# Changes to an antibody Fv directed at a Rhodopirellula YdhG-like domain-containing protein

Target, the YdhG-like domain-containing protein: MQNDEKSADSLSDTSVAVHGLIHNVLSRCRSEIEEAGKANASIEWHRRLTGLGIGLTLWSMRSNSTKHRFGIVFKPNGNQMAVEMFKGGRVQPFDVFHLDDLNEEVIRSLITRLLVDAPFK

Starting Fv, numbered sequentially along each chain: VH: EVQLVQSGAEVKKPGSSVKVSCKASGGSFSFSTISWVRQAPGQGLEWMGGINIFFGTTNYAQKFQGRVTITADESTSTAYMELSSLRSEDTAVYYCARSDLRPFYFDIWGQGTLVTVSS VL: NFMLTQPHSVSESPGKTVTISCTRSSGSIRSSNVYWYQQRPGSAPTTVIYRNKKRASGVPDRFSGSIDSSSNSASLTISGLKTEDEADYYCQSYDSSTGVAVFGGGTKLTVL

Co-folded model of the target and the binder:
């Protein structure tokens, strides 16, 4: 319990800053994607037993079918960021990097990679 | 692989305009950012502006705002930079440069286009 | 709206090590990535370091990049200098808030 409390405080401060940065960048990306008419987009929180992930989900402007939902999830864990891509129900690894390397440019480059792989126009 | 090929050298008079082309081959043009960077003789690299092809948005360095126009034609995979009201100080090599999956850096550079502005 | 400041020139003997600095004037050096380009006379620039410290394909491992938050700077380090390393070197970053790419002033490396 002592270790959990100290870890929770430390992780809480770091986690708030990390999730805040990701959320702010994803919010700008969502707006840019929708204003350009490229896709519908939403920001989704992904609760885990070990922590909280945040992601961007995209789907075609022409369809509401869940078969065509496509996205990325950022999952901070310790000193690393695990990034996953999903297509429909299938999840796969997308990137892993040290949290010290996290910035807006890295997040935006991953969104660009996601958009290149998008299954719709 | 991906290449950027620019139009040939130009000699211009002060007060005129120049339009330099940059044709991309061997890659996805639609998911690119194309920037224009110039270099006066004996000087450093100077970013002029760029176009994000995917979003269709442009941005220009303050110094060139109002004089530079950057456009792209996806059907020919070609970007263009037009600089107006030319002065002798605009004599430089003009490069185009592309980001590939990394819109914040320039991995592929064109060969450069010398523009000479003289009376 | 920041500047990147590099020394105008550096020189060193073959086999030695040189470090080229790149100091950011405002905002954190870590808010965006730093890139390093090599330019030989008459040629277009080529990337040597991307994302602060990663070597571009084909770049020898004697080239390295680093970031120092306390001095708000990036560094390109070239060990085991060879005469072929003689070139101009530019650092570059991107200001995502304004969409402006910022180049350092460039550093002429002379290998004596």
């Amino acid at each position: 319990m002592q270790n959990d409390e100290k870890s929770a405080d430390s992780l809480s401060d770091t986690s708030v800053a990390v999730h805040g940065l990701i959320h702010n960048v994803l919010s700008r990306c969502r707006s840019e994607i929708e204003e350009a008419g490229k896709a519908n987009a939403s920001i989704e929180w992904h609760r885990r037993l070990t922590g909280l992930g945040i992601g961007l989900t995209l789907w075609s402007m022409r369809s509401n079918s869940t078969k065509h939902r496509f996205g990325i999830v950022f999952k901070p864990n310790g000193n690393q960021m695990a990034v996953e891509m999903f297509k429909g129900g299938r999840v796969q690894p997308f990137d892993v990097f040290h949290l010290d390397d996290l910035n807006e440019e890295v997040i935006r480059s991953l969104i660009t990679r996601l958009l290149v792989d998008a299954p719709f126009k | 692989e991906v290449q950027l090929v620019q139009s040939g050298a130009e000699v211009k008079k002060p007060g005129s305009s120049v339009k330099v082309s940059c044709k991309a081959s061997g890659g996805s043009f639609s998911f690119s950012t194309i920037s224009w960077v110039r270099q006066a003789p004996g000087q450093g690299l100077e970013w002029m502006g760029g176009i994000n092809i995917f979003f269709g948005t442009t941005n220009y360095a303050q110094k060139f705002q109002g004089r530079v126009t950057i456009t792209a034609d996806e059907s020919t995979s070609t970007a263009y930079m037009e600089l107006s009201s030319l002065r002798s100080e605009d004599t430089a090599v003009y490069y185009c440069a592309r980001s590939d999956l990394r819109p914040f850096y320039f991995d592929i550079w064109g060969q450069g286009t010398l523009v000479t502005v003289s009376s | 709206n920041f500047m990147l400041t590099q020394p105008h020139s550096v020189s060193e003997s073959p086999g030695k090590t040189v470090t080229i600095s790149c100091t950011r004037s405002s905002g954190s050096i870590r808010s965006s990535n730093v890139y390093w380009y090599q330019q030989r006379p008459g040629s277009a620039p080529t990337t040597v370091i991307y994302r602060n410290k990663k070597r571009a394909s084909g770049v020898p491992d004697r080239f390295s990049g680093s970031i120092d938050s306390s001095s708000n700077s990036a560094s390109l380090t070239i060990s085991g200098l060879k005469t072929e390393d003689e070139a101009d070197y530019y650092c570059q970053s991107y200001d995502s808030s304004t969409g402006v790419a910022v180049f350092g002033g460039g550093t002429k490396l002379t290998v004596l």

All structures and binding outcomes below were predicted by computation, and none was measured.

## The light-chain loops and neighbouring CDR-H3

Light N33H changed a CDR-L1 asparagine that hydrogen-bonded to target N103, lay against target E105 and shared a backbone hydrogen bond with it. In silico, the variant's affinity declined relative to the template (the best design so far, here the starting Fv). No reliable bound arrangement emerged. The histidine ring may have fitted poorly where a small amide had served.

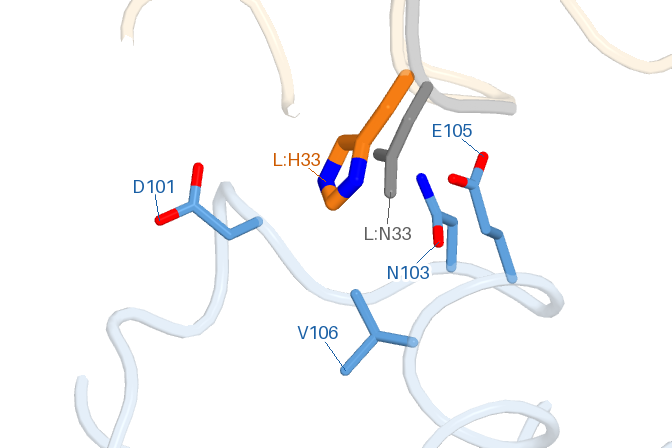
Light N33H near target D101, N103, E105 and V106, with the old side chain gray, the new one orange and target residues blue. Here and below, any dashes link polar atoms that lie close in one sampled model; the description keeps to bonds found in a majority of the models.

Heavy R102L + light R30Y + light R51P replaced three arginines. Heavy R102 had no stable contact, light R30 hydrogen-bonded to the backbone of target D100, and light R51 grazed target V106. With these changes on the binder, predicted binding was sharply down versus the template. The complex could not be modelled with confidence. Losing positive charge near an acidic surface, or constraining CDR-L2 with proline, could have contributed, but the effects were not separable.

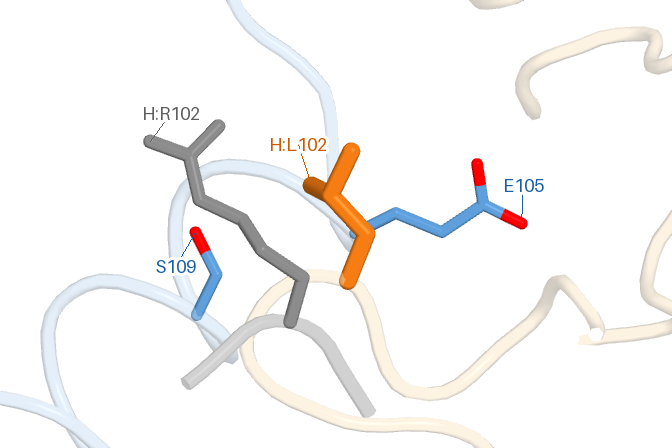
Heavy R102L with target E105 and S109.

Light N33R put a long, basic side chain in place of the asparagine that held target N103 and E105. Against the template, the variant lost heavily on predicted affinity. Its placement on the target was uncertain. Although arginine can pair with glutamate, size and hydrogen-bond geometry probably mattered more than charge here.

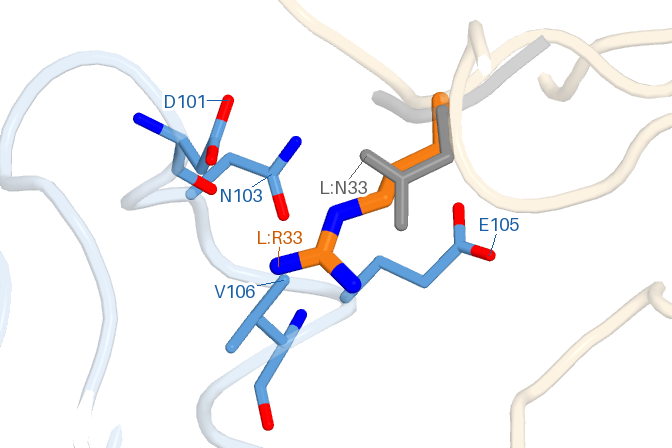
Light N33R, laid onto the earlier pose, with target D101, N103, E105 and V106.

Heavy L101H + light S32N + light R51S altered a CDR-H3 leucine resting on target V116, a serine skimming target N103 and E105, and the arginine near target V106. The variant was predicted to be a much worse binder than the template. It gave no dependable pose. A polar ring may have spoiled the leucine's hydrophobic contact, though either light-chain change could also have been responsible.

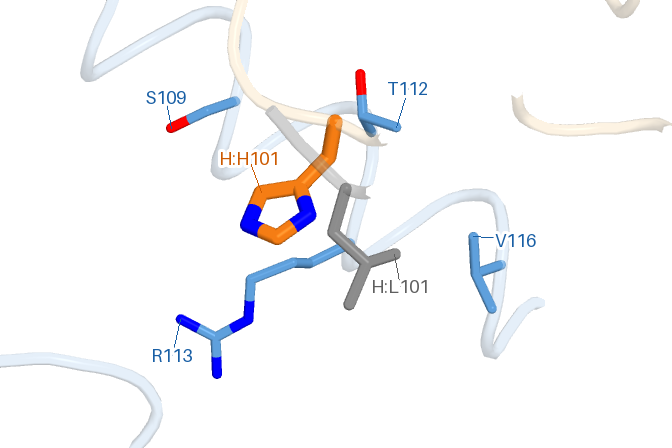
Heavy L101H, laid onto the earlier pose, with target S109, T112, R113 and V116.

Light S32K changed only the CDR-L1 serine at the edge of target N103 and E105. In silico, affinity declined steeply relative to the template. No new contacts could be assigned with confidence. As with light N33R, a long cation near target E105 did not help, suggesting that this part of the loop had little room.

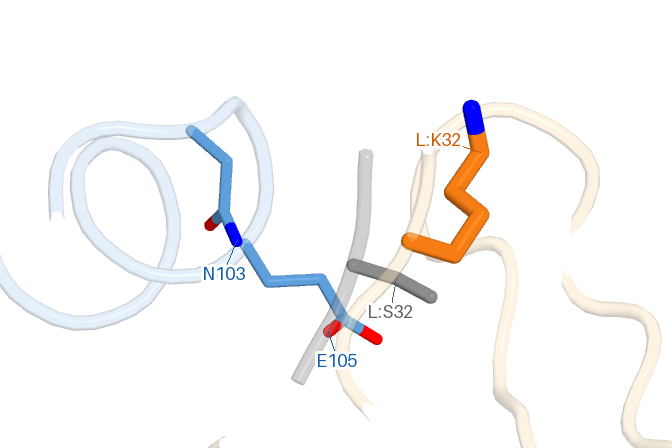
Light S32K with target N103 and E105.

## CDR-H2 at target K38 and L115

Heavy F54E replaced a phenylalanine that lay against target K38 and L115 and made a backbone hydrogen bond with that lysine. With this change, computed binding was far down versus the template. The model settled on no convincing complex. The ring probably covered the leucine and the hydrocarbon stem of the lysine, which a carboxylate would do poorly despite its complementary charge.

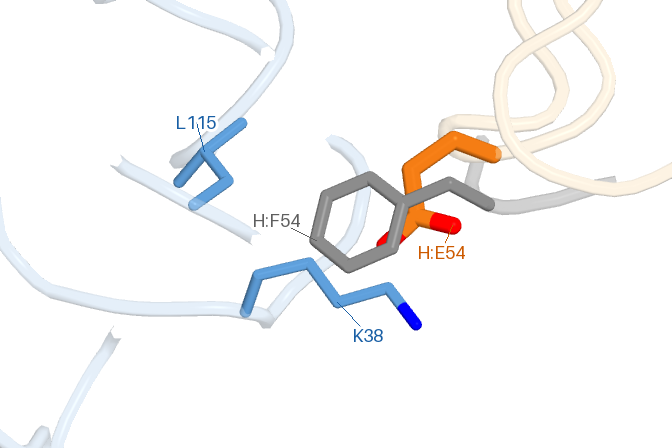
Heavy F54E with target K38 and L115.

## Both chains around target E105

Heavy F104Y added a hydroxyl to a CDR-H3 ring that rested against target E105 and R108. Against the template, the variant won on predicted affinity and became the new template. The tyrosine only brushed target R113, while light R30 gained packing against target D100. These contacts did not clearly explain the gain, although a more polar residue may have suited this charged helix.

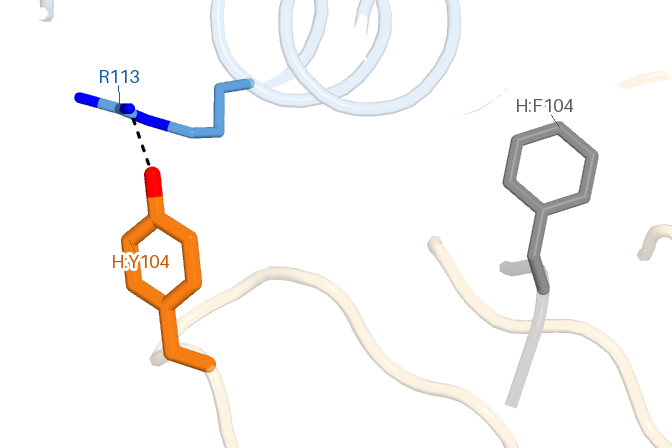
Heavy F104Y with target R113, the old binder laid onto the new pose.

Heavy R102E + light N52Y + light Y94H was built on that template. There, heavy R102 formed a salt bridge with target D117, light N52 lightly touched target D101, and light Y94 leaned on target E105. The variant was modelled as a worse binder than the template. Light Y52 hydrogen-bonded to target N103, and light H94 both hydrogen-bonded to and packed against target E105. However, heavy E102 lost the salt bridge and sat near the like charge of target E105, and light R30 lost its packing on target D100. The electrostatic cost plausibly outweighed the added hydrogen bonds.

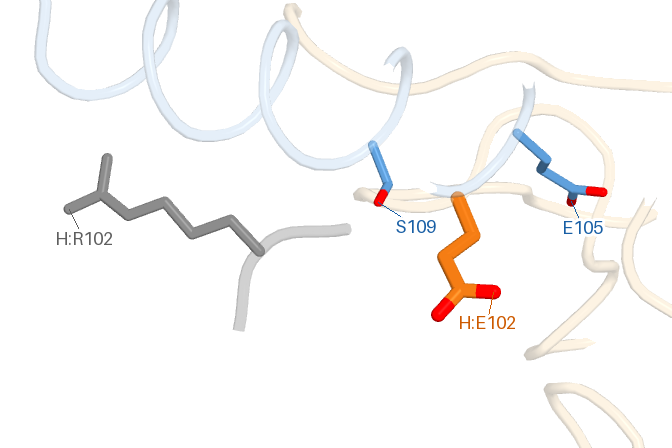
Heavy R102E with target E105 and S109, the old binder laid onto the new pose.

Light N33Q lengthened by one methylene the amide side chain that engaged target N103 and E105. In silico, affinity fell far below that of the template. No trustworthy pose was obtained. Histidine, arginine and glutamine had now all fared worse, suggesting that the site required the short reach of asparagine.

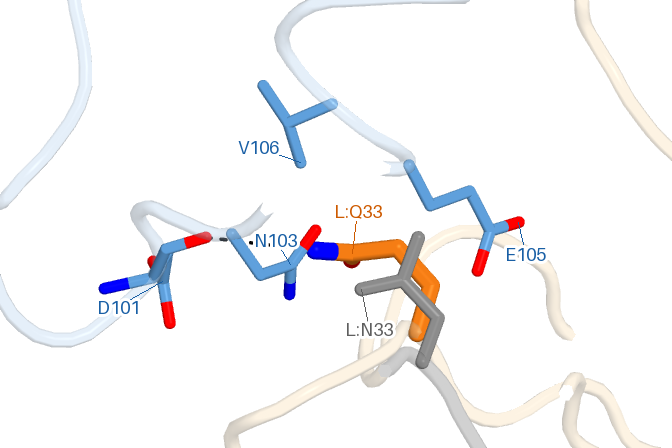
Light N33Q with target D101, N103, E105 and V106.

## The heavy-chain loops and the target's C-terminal helix

Heavy F31R + heavy P103N + light A101W changed a CDR-H1 phenylalanine lying on target V116 and two residues, in CDR-H3 and CDR-L3, without lasting target contacts. The variant was predicted to be a better binder than the template, and all three changes were carried forward. Heavy R31 still packed against target V116, heavy N103 made no consistent contact, and light W101 just reached target E105. Heavy F54 and L101 gained packing on target V116, as did heavy F55 on target A36, while light Y94 lost its packing on target E105. The heavy chain may have seated more closely, but no single change could be credited.

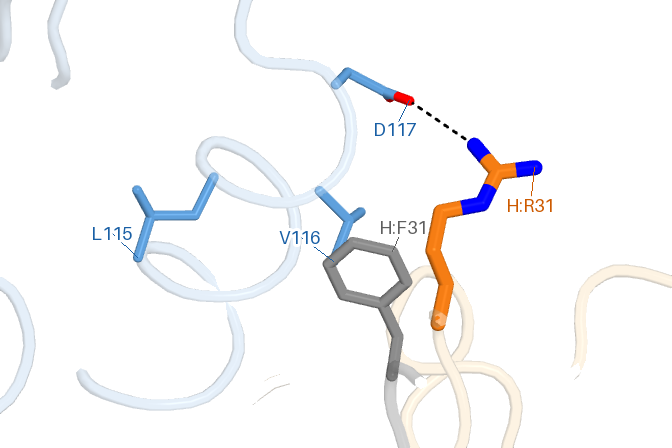
Heavy F31R with target L115, V116 and D117.

Heavy T57S removed a methyl group from a CDR-H2 residue with no persistent target contact. In silico, affinity was on par with the template, which was retained. The serine also stayed clear of the target, which probably explained the neutral result.

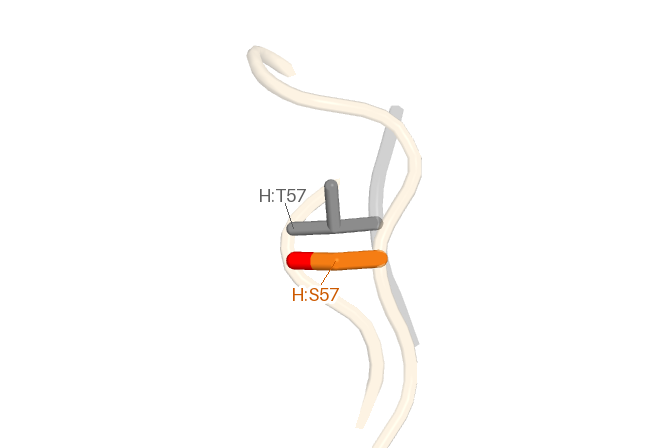
Heavy T57S, with no target residue close enough to be drawn.

Heavy Y104E replaced the tyrosine, by now resting on target S109, with an acid. With this change, predicted binding was up versus the template, and the variant took its place. The glutamate kept the contact with target S109 and formed a salt bridge with target R113. That pairing apparently outweighed two like-charge approaches, of heavy E104 to target D95 and of light R51 to target R113.

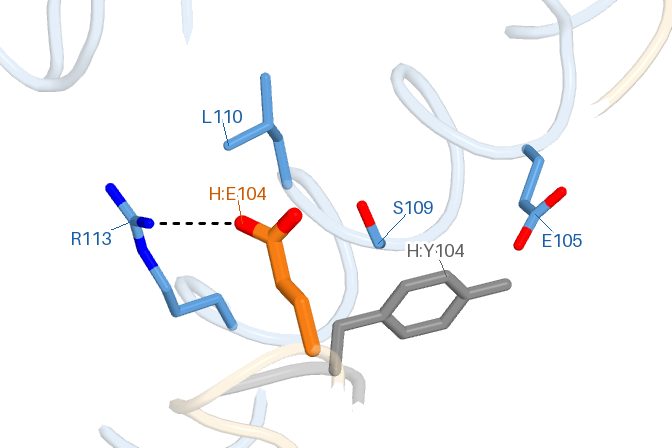
Heavy Y104E with target E105, S109, L110 and R113.

Heavy R102D + heavy E104L + light K54F changed the salt-bridge partners of target D117 and R113, plus a lysine in marginal contact with target D95. Against the template, the variant lost badly on computed affinity. Heavy D102 lay against target R113 and made a backbone hydrogen bond with target S109, heavy L104 met target E105, and light F54 found no steady partner. Light Y35 gained packing on target E105, and light S96 a hydrogen bond to target E104. However, heavy R31 lost its hydrogen bond to the backbone of target V116, and light R30 lost its packing on target D100 and its salt bridge to target D101. The loss of several charge pairs was a likely cause.

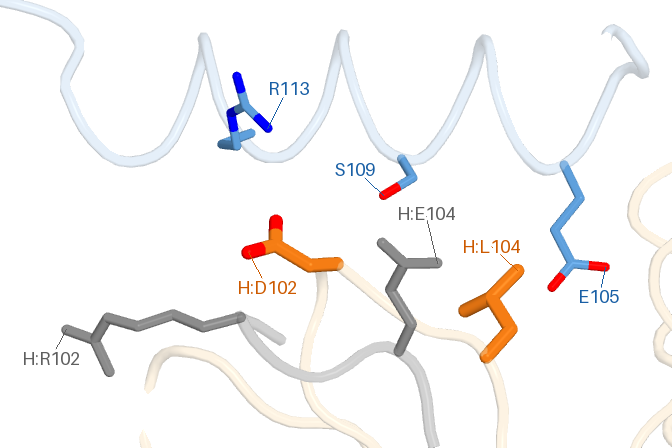
Heavy R102D + heavy E104L with target E105, S109 and R113, the old binder laid onto the new pose.

Heavy R102K + heavy E104F + light W101V altered the same two salt-bridging residues and the tryptophan bordering target E105. The variant was predicted to be a far worse binder than the template. Heavy K102 kept the bridge to target D117 and lay against target R113 and V116. Heavy F104 and light Y94 packed against target E105, while light V101 made no stable contact. Heavy R31 lost its hydrogen bond to target V116, heavy F55 its packing on target L115, and light R51 its salt bridge to target D95. Losing the pairing with target R113 probably contributed, although that change was not isolated here.

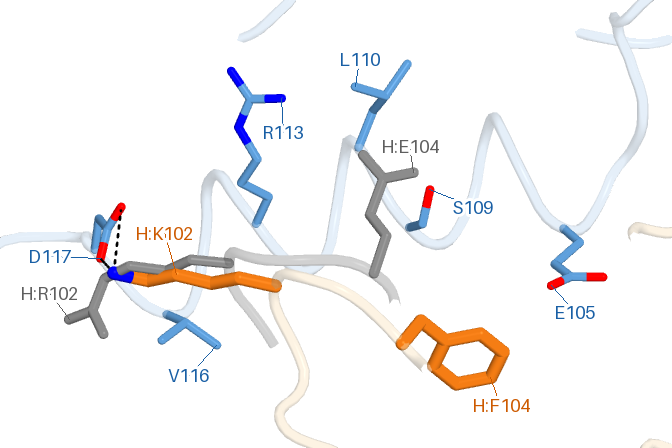
Heavy E104F + heavy R102K with target E105, S109, R113, V116 and D117.

## CDR-L1 at target D100 and D101

Light R30K replaced an arginine that lay against target D100 and hydrogen-bonded to its backbone, formed a salt bridge with target D101, and shared a backbone hydrogen bond with target N103. In silico, affinity declined relative to the template. The lysine engaged only target D100, through packing and a salt bridge. Charge alone apparently could not replace the broader hydrogen bonding of arginine.

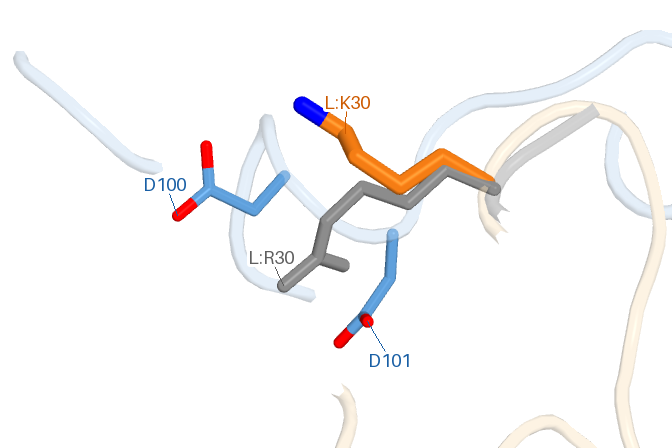
Light R30K with target D100 and D101.

## The interface as a whole

The best design carried heavy F31R + heavy P103N + heavy F104E + light A101W. It was predicted to bind far better than the starting Fv, and its interface was modelled with confidence.

Its sequence was: VH: EVQLVQSGAEVKKPGSSVKVSCKASGGSFSRSTISWVRQAPGQGLEWMGGINIFFGTTNYAQKFQGRVTITADESTSTAYMELSSLRSEDTAVYYCARSDLRNEYFDIWGQGTLVTVSS VL: NFMLTQPHSVSESPGKTVTISCTRSSGSIRSSNVYWYQQRPGSAPTTVIYRNKKRASGVPDRFSGSIDSSSNSASLTISGLKTEDEADYYCQSYDSSTGVWVFGGGTKLTVL

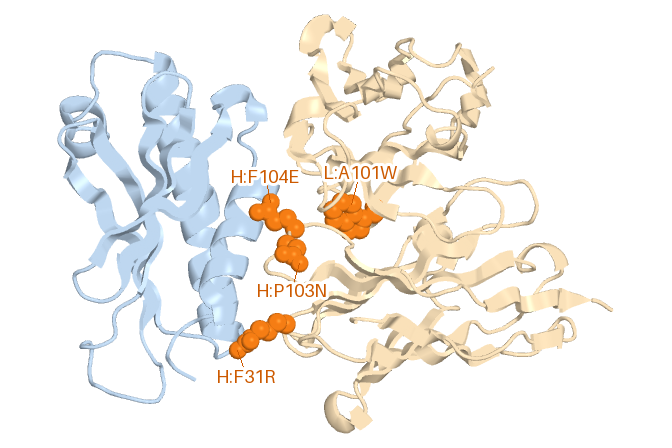
The final complex, with the target pale blue, the binder pale orange and side chains that differ from the start as orange spheres.

The predictions favored a binder that matched three features of the target. Along the acidic stretch from target D95 to E105, they favored arginine at light 30 and a short amide at light 33, with further polar contacts from light Y35, R51, N52 and K53. On the charged face of the helix, they favored glutamate at heavy 104 for target R113 and a basic residue at heavy 102 for target D117, though the latter was only varied alongside other changes. Over target A36, K38, T112, L115 and V116, they favored nonpolar packing by heavy F54, F55 and L101, flanked by heavy R31.

The predictions argued against larger side chains at light 32 and 33, lysine at light 30, and acids at heavy 54 or 102. They also disfavored combinations that made heavy 101 polar, removed light R51, or traded heavy E104 for a hydrophobic residue.